A helical minibinder against a response regulatory domain

The starting design is a 94-residue minibinder that lays its second and fifth helices against a response regulatory domain-containing protein from Pseudomonadota. All structures and binding effects described here are computed, not measured.

Target: MKLVLIVEDEYGNAEVLQLLLEAEGYRVAVASNGKHALDILQTGEHPALILSDFMMPIMNGGEFGAVLKQDAALGQIPFVFMSGTSEDVVRRVFQGYDAFLVKPIELDSLLDVVKRLVEEGPQLQSSAERVEASTRQVLQGMRVPPRD

Starting binder: FSWEEVRRRGREFYEFVRRRSPRALRLFLRILFFFFLNEDDRRRFRPFDDDFDEDDFDDLFERIYRRSGRDGRDRRARRLLRLLDIAAPFFRNR

Structure prediction before any mutation:
């Protein structure tokens, strides 16, 4: 149904993520680094979400994310980091992600983030990029489920 | 959930998976490591050695339990049970 691109350099981790996401009804493509992921994106079907590790050889997640954001089509794809590195450190390199999952990843958080971003797209989490518009008072008045 | 109940259910699932195949067991262990353990733990336990057995599994589950504080133990127990529920279909068809 919907395609998720996993960018993960460790085979065992990629296999786990693929099996779990396929069980949730997603199709999955796997890339071993940012360069491999770009090759897939340039020649294949665009995914509904990209789930990427941050620390990877050849092209890390921050470099990969930066390249994606320079492309009008690819930059619109929801982008999620998985990292053992603190979010503060990651944000100094790249801020264009839609969600951040700290390793070891909590299963419910992973599935919730993926479902939300695939089904709803990048939502109010990108409000920082739209702060200058500041006309979203109607949207903020809507009831949004709390993030616990 | 008491830890003893979670450990018992985990052991039952381990035995179910182990009887399926060595490959099924390795996949189950990879899932556990991905969600509950870090790289240092992986090096320490060597979960992918051919002779990983029930005693090794009990030690692994005890490690997950001990690693967290009191509140973390309850939360990890709930996460372990949920993981087993989500993973079960993978192993019933294998």
């Amino acid at each position: 149904m919907k395609l998720v691109l996993i960018v993960e350099d460790e085979y065992g981790n990629a296999e786990v993520l693929q099996l779990l996401l396929e069980a949730e009804g997603y199709r999955v493509a796997v890339a071993s680094n940012g360069k491999h992921a770009l090759d897939i994106l340039q020649t294949g079907e665009h995914p509904a979400l990209i789930l990427s590790d941050f620390m990877m050889p050849i092209m890390n997640g921050g470099e990969f994310g930066a390249v994606l954001k320079q492309d009008a089509a690819l930059g619109q794809i929801p982008f999620v980091f998985m990292s053992g590195t603190s979010e503060d450190v990651v944000r100094r390199v790249f801020q264009g992600y839609d969600a951040f999952l700290v390793k070891p990843i909590e299963l419910d958080s992973l599935l919730d983030v993926v479902k939300r971003l695939v089904e709803e797209g990048p939502q109010l989490q990108s409000s920082a990029e739209r702060v200058e518009a500041s006309t979203r008072q109607v949207l903020q008045g809507m009831r949004v489920p709390p993030r616990d | 959930f008491s830890w003893e109940e979670v450990r018992r259910r985990g052991r039952e699932f381990y035995e179910f998976v182990r009887r399926r195949s060595p490959r099924a067991l390795r996949l189950f262990l990879r899932i556990l490591f991905f969600f509950f353990l870090n790289e240092d733990d992986r090096r320490r336990f060597r979960p992918f050695d051919d002779d990983f057995d029930e005693d090794d599994f009990d030690d692994l589950f005890e490690r997950i339990y001990r690693r967290s504080g009191r509140d973390g133990r309850d939360r990890r127990a709930r996460r372990l049970l949920r993981l087993l529920d989500i993973a079960a279909p993978f192993f019933r068809n294998r």

The site on the target combines a helix running through Gly12 to Glu24 with the loop and helix spanning Pro104 to Leu111. Its center is nonpolar and its rim acidic. The binder covers the center with Leu27, Ile31, Phe34, Phe35, Leu83, Ile86 and Phe90, while its Arg42, Arg75 and Arg82 form salt bridges with the target's Glu10, Glu106 and Asp108, respectively. Each mutant is compared with the parent, meaning the best design so far. Swaps always refer to the binder.

The first mutant is L27V/F35V/L83P. In the parent, Leu27 rests on the target's Glu15 and Leu19, Phe35 on its Leu20, Ile105, Leu107 and Leu110, and Leu83 on its Leu107. The result is a large predicted loss, with no reliable binding pose. Valine probably leaves empty space where the ring was, and proline may break the fifth helix; either could be enough.

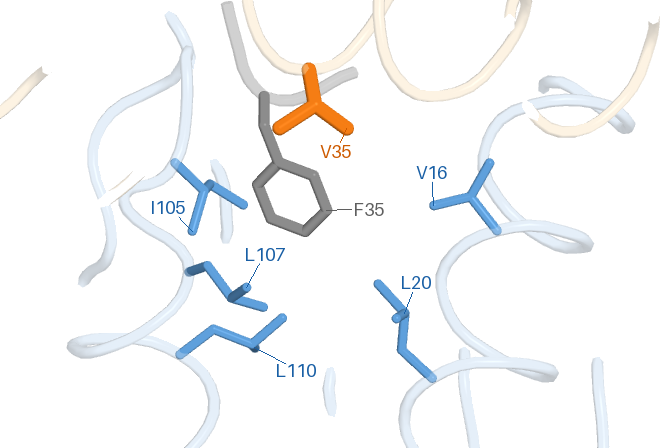
F35V overlaid on the parent's pose near Leu20, Ile105, Leu107 and Leu110, with the old side chain gray, the new one orange and target residues blue. In every panel, a dashed line is a polar contact in that particular model; some don't hold up in repeat predictions, and the text doesn't count them.

G69P/L84I alters a loop glycine and a fifth-helix leucine, neither in steady contact with the target. Predicted binding is essentially unchanged, and the parent stays. The new residues also stay clear, but the pose shifts: Ile86 reaches the target's Leu20, while Leu27 leaves Leu19 and Arg82 stops packing against Asp108. These changes may roughly cancel.

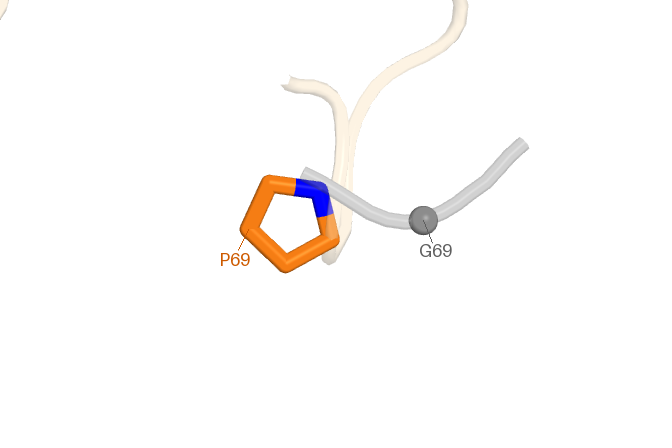
G69P, with no target residue close enough to draw.

I31V/F35Y/R82K changes Ile31, which lies against the target's Val16, along with the Phe35 ring and the arginine paired with Asp108. It is predicted to destabilize the complex severely, and no dependable pose emerges. Tyrosine keeps the ring but would bring a hydroxyl among nonpolar side chains, where it may lack a hydrogen-bond partner. Shortening Ile31 could add to the cost.

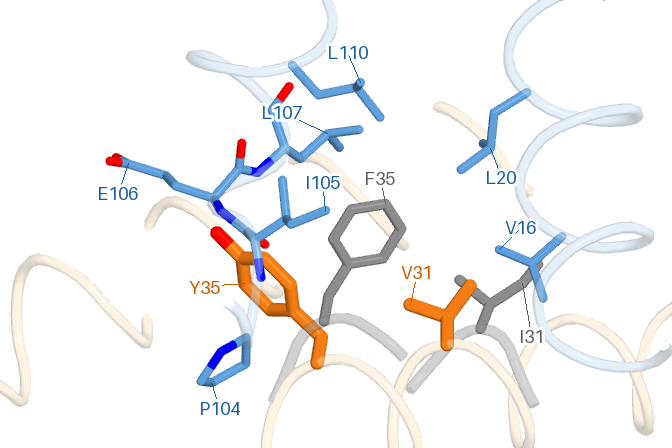
F35Y and I31V overlaid on the parent's pose, near Val16, Leu20, Ile105 and Leu107.

In F34L/F35M/L83I, Leu83 and both neighboring phenylalanines are replaced. Phe34 lies across the target's Asn13, Val16, Leu17 and Ile105, and the other two share Leu107. A large predicted loss follows, leaving the binder's placement uncertain. All the new side chains are hydrophobic, which suggests that this surface needs a particular shape as well as nonpolar character.

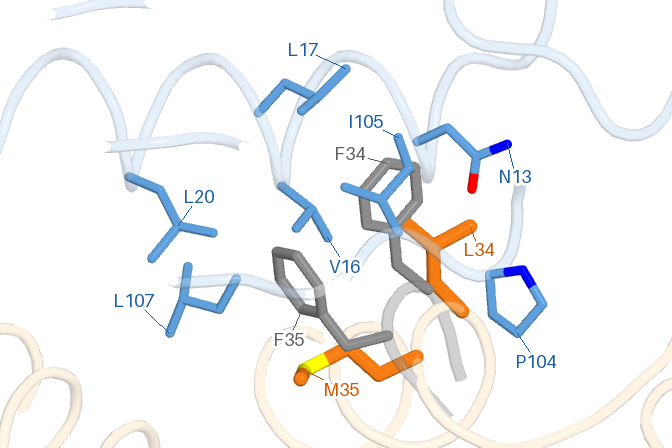
F35M and F34L overlaid on the parent's pose, near Asn13, Val16, Leu20 and Ile105.

R79E/I86V reverses the charge of Arg79, which leans on the target's Glu106, and shortens Ile86, which contacts its Leu107. The prediction hardly moves, so the parent is kept. Glu79 now sits near the like charge of Glu106, and Val86 only grazes Leu20, Ala23 and Glu24. The Arg42 salt bridge and the contact of Phe90 with Ala23 disappear. The tolerance is surprising, though solvent may screen repulsion at the rim.

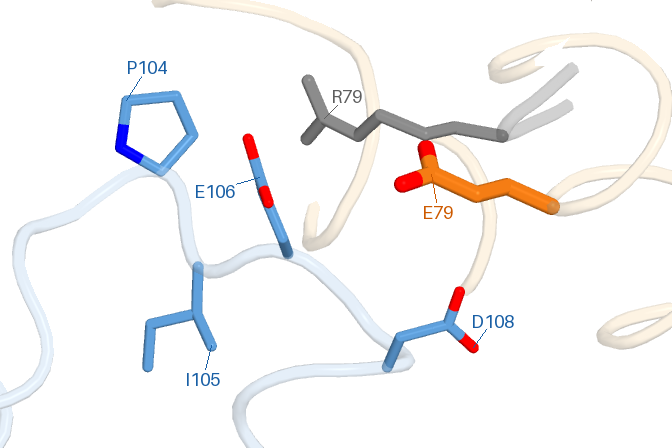
R79E beside the target's Pro104, Ile105, Glu106 and Asp108.

F34Y/R82K/F90Y adds hydroxyls to Phe34, on its patch around Val16, and to Phe90, which covers the target's Leu19, Leu20 and Ala23. It also exchanges the partner of Asp108. Predicted binding is on a par with the parent, which remains. Tyr34 keeps the same neighbors, Lys82 keeps the salt bridge, and Tyr90 holds only Leu19. Ile31 picks up Leu19 as Ile86 loses Leu107. Preserving the ring at 34 and the charge at 82 appears sufficient here.

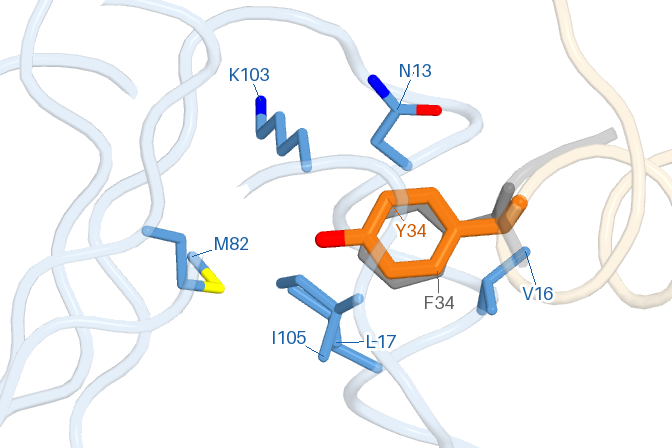
F34Y among the target's Asn13, Val16, Leu17 and Ile105.

F34W/R75N/R82N enlarges the ring that lies against Val16 and Ile105 and neutralizes the arginines paired with the target's Glu106 and Asp108. The complex is predicted to be far less stable, without a well-defined pose. Tryptophan may be too bulky, or the lost charge pairing may be responsible; this mutant cannot separate the two.

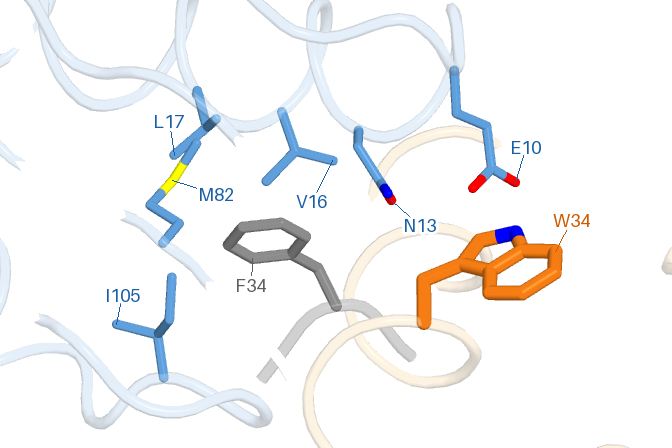
F34W overlaid on the parent's pose, near Asn13, Val16, Leu17 and Ile105.

R30K/F35S replaces Arg30, which lies over the target's Gly12, and Phe35, in its leucine-lined site. This gives a large predicted loss and no trustworthy placement. Lysine is a mild substitute for arginine, so suspicion falls mainly on serine, which is too small and polar to cover the leucines.

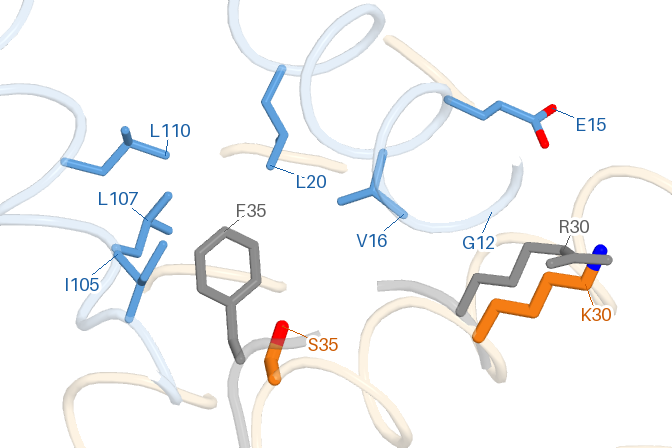
F35S and R30K overlaid on the parent's pose, near Gly12, Val16, Leu20 and Leu107.

R30Y/L83D/F90M changes the residues over the target's Gly12, its Leu107, and its Leu19, Leu20 and Ala23, respectively. Predicted stability drops sharply, and the binder finds no settled pose. Aspartate is a plausible cause, since it would press a charge against a leucine on an already acidic surface, but the other swaps may contribute.

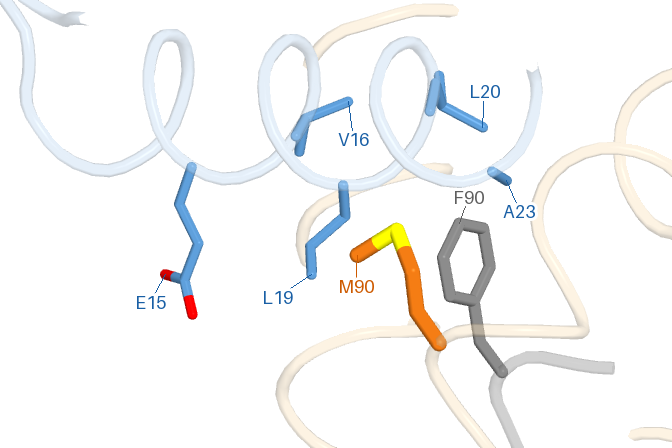
F90M overlaid on the parent's pose, near Leu19, Leu20 and Ala23.

D41E/G69P/F90I combines two positions that make no lasting target contact with Phe90, the ring over Leu19, Leu20 and Ala23. The outcome is a predicted gain, and this mutant becomes the parent. Ile90 rests on Leu19 alone, Glu41 and Pro69 stay off the target, and the salt bridge from Arg42 to Glu10 is lost. The contacts do not explain the gain. G69P was part of an earlier neutral mutant, but no swap here has been isolated.

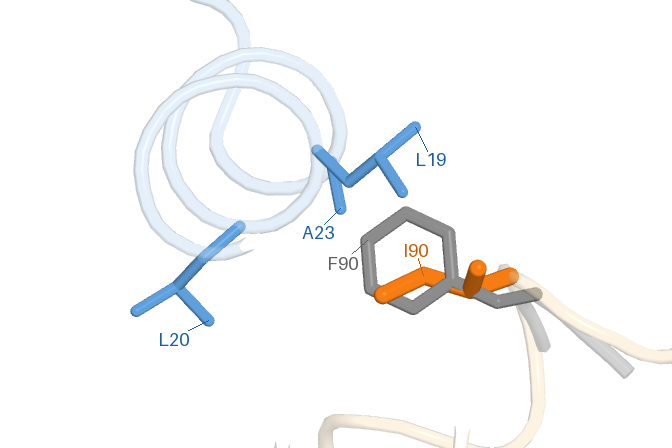
F90I beside the target's Leu19, Leu20 and Ala23.

F1P/R63F alters the binder's first residue and an arginine in its fourth helix, both without steady target contacts. It is predicted to stabilize the complex, and both swaps are carried forward. Neither new residue engages the target, but Leu83 regains its contact with Leu107. The effect is presumably indirect, through the way the binder presents its helices.

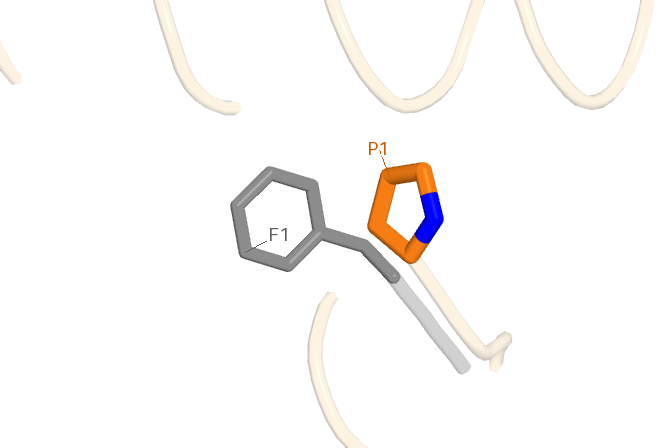
F1P, with no target residue near enough to appear.

I31V/F34I/R79Y acts on Ile31 and Phe34, which share the target's Val16, and on Arg79, which in this parent forms a salt bridge with Glu106. The predicted loss is large. Val31 still meets Val16. Ile34 retains Asn13 and Val16 and makes a backbone hydrogen bond with Ile105, but no longer packs against Leu17 or Ile105. Tyr79 lies on Glu106 and Leu107, hydrogen bonding to the latter's backbone, and Arg30 pairs with Glu10. These new polar contacts apparently cannot replace the ring's packing and the original salt bridge.

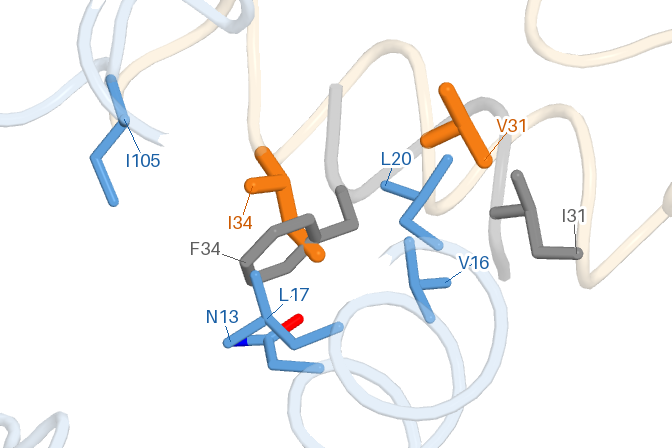
F34I and I31V near the target's Asn13, Val16, Leu17 and Ile105.

F35N/R94N replaces Phe35, now seated on the target's Leu20, Leu107 and Leu110, and the terminal Arg94, which touches its Leu19. The mutant is predicted to destabilize the complex greatly, and its pose is unreliable. An amide among leucines would be costly to strip of water, making F35N the likelier cause.

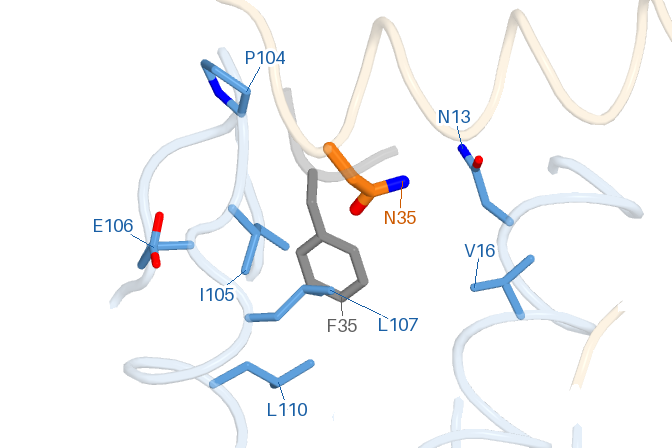
F35N overlaid on the parent's pose, near Val16, Ile105, Leu107 and Leu110.

L27H/R30H/L83F puts rings at three positions. In the parent, Leu27 contacts the target's Glu15 and Leu19, Arg30 covers Gly12 and Val16 and pairs with Glu15, and Leu83 meets Leu107. A large predicted loss results. His27 keeps its neighbors and hydrogen bonds to Glu15, and Phe83 stays on Leu107, but His30 retains only Val16, and Ile90 loses a contact with Leu20. Mostly uncharged histidine is probably a poor substitute for arginine beside Glu15, and the rings may disturb the fit.

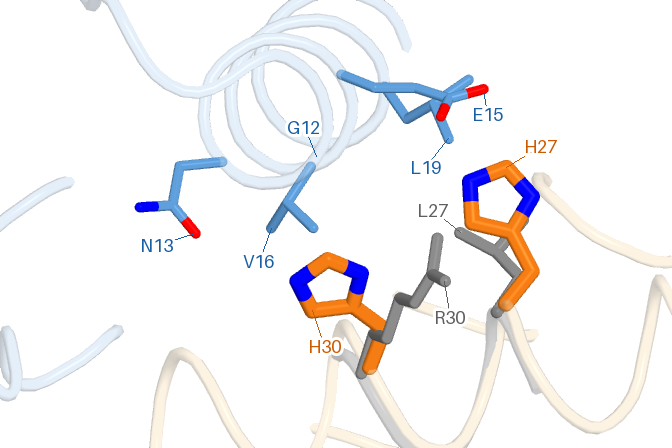
L27H and R30H near Gly12, Glu15, Val16 and Leu19, with the parent overlaid on the new pose.

F35I/F36A/L37I changes Phe35, on the leucine cluster, and the next two residues, which only brush the target's Pro104. Binding is predicted to be much weaker, with no credible pose. Isoleucine is hydrophobic but probably lacks the ring's reach, and removing Phe36 could also loosen the binder's own fold.

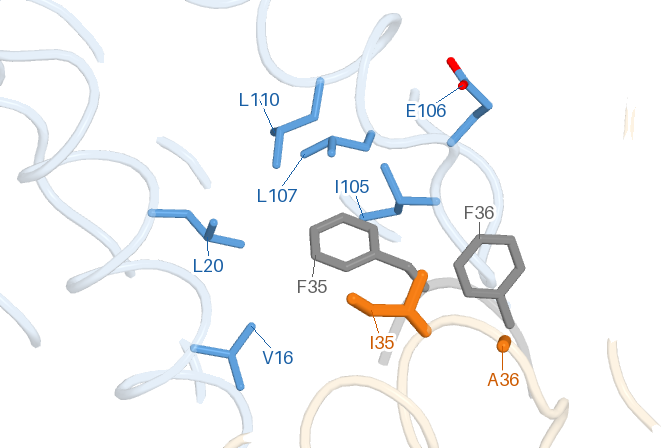
F35I and F36A overlaid on the parent's pose, near Leu20, Ile105, Leu107 and Leu110.

D51R/R67Q/I86V joins swaps at two positions away from the interface with a shortening of Ile86, which lies against the target's Leu107. This brings a predicted gain, and all three are kept. Val86 contacts both Leu107 and Leu111, while Arg51 and Gln67 make no steady contact. The smaller side chain may nest better between the leucines, but I86V also appeared in a neutral mutant, so the credit is uncertain.

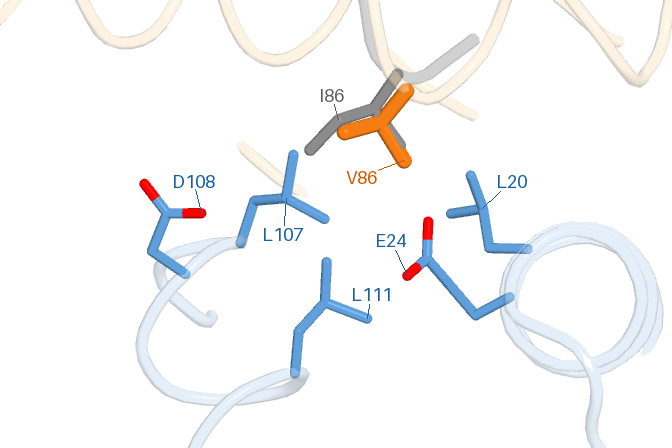
I86V near the target's Leu20, Glu24, Leu107 and Leu111.

That mutant is the best design overall. It carries F1P/D41E/D51R/R63F/R67Q/G69P/I86V/F90I and shows a large predicted gain over the start, with a confidently modelled interface.

Final binder: PSWEEVRRRGREFYEFVRRRSPRALRLFLRILFFFFLNEDERRRFRPFDDRFDEDDFDDLFEFIYRQSPRDGRDRRARRLLRLLDVAAPIFRNR

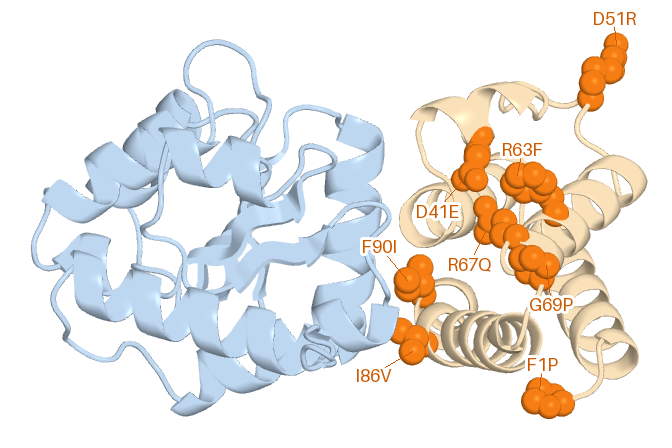
The final complex, with the target pale blue, the binder pale orange and side chains that differ from the start as orange spheres.

The predictions favor a binder that sets two aromatic rings into the target's nonpolar center. Position 35 is best left as phenylalanine, against Leu20, Leu107 and Leu110: every mutant that changes it suffers a large predicted loss, although none changes it alone. Position 34, over Asn13, Val16, Leu17 and Ile105, accepts phenylalanine or tyrosine, whereas mutants with leucine, isoleucine or tryptophan there fare badly.

Around the rings, the predictions favor aliphatic side chains: Leu27 by the target's Glu15 and Leu19, Ile31 on Val16, Leu83 on Leu107, Val86 on Leu107 and Leu111, and Ile90 on Leu19 and Leu20. Positions 86 and 90 allow some variation. At the rim, the best design keeps Arg30 over Gly12 and pairs Arg79 with Glu106 and Arg82 with Asp108, though lysine at 82 and even glutamate at 79 are tolerated in the starting background. The things to avoid are small or polar residues at 35, proline or charge at 83, and trading nonpolar packing for hydrogen bonds. Every predicted gain includes swaps outside the interface, so the scaffold deserves attention once the central contacts are in place.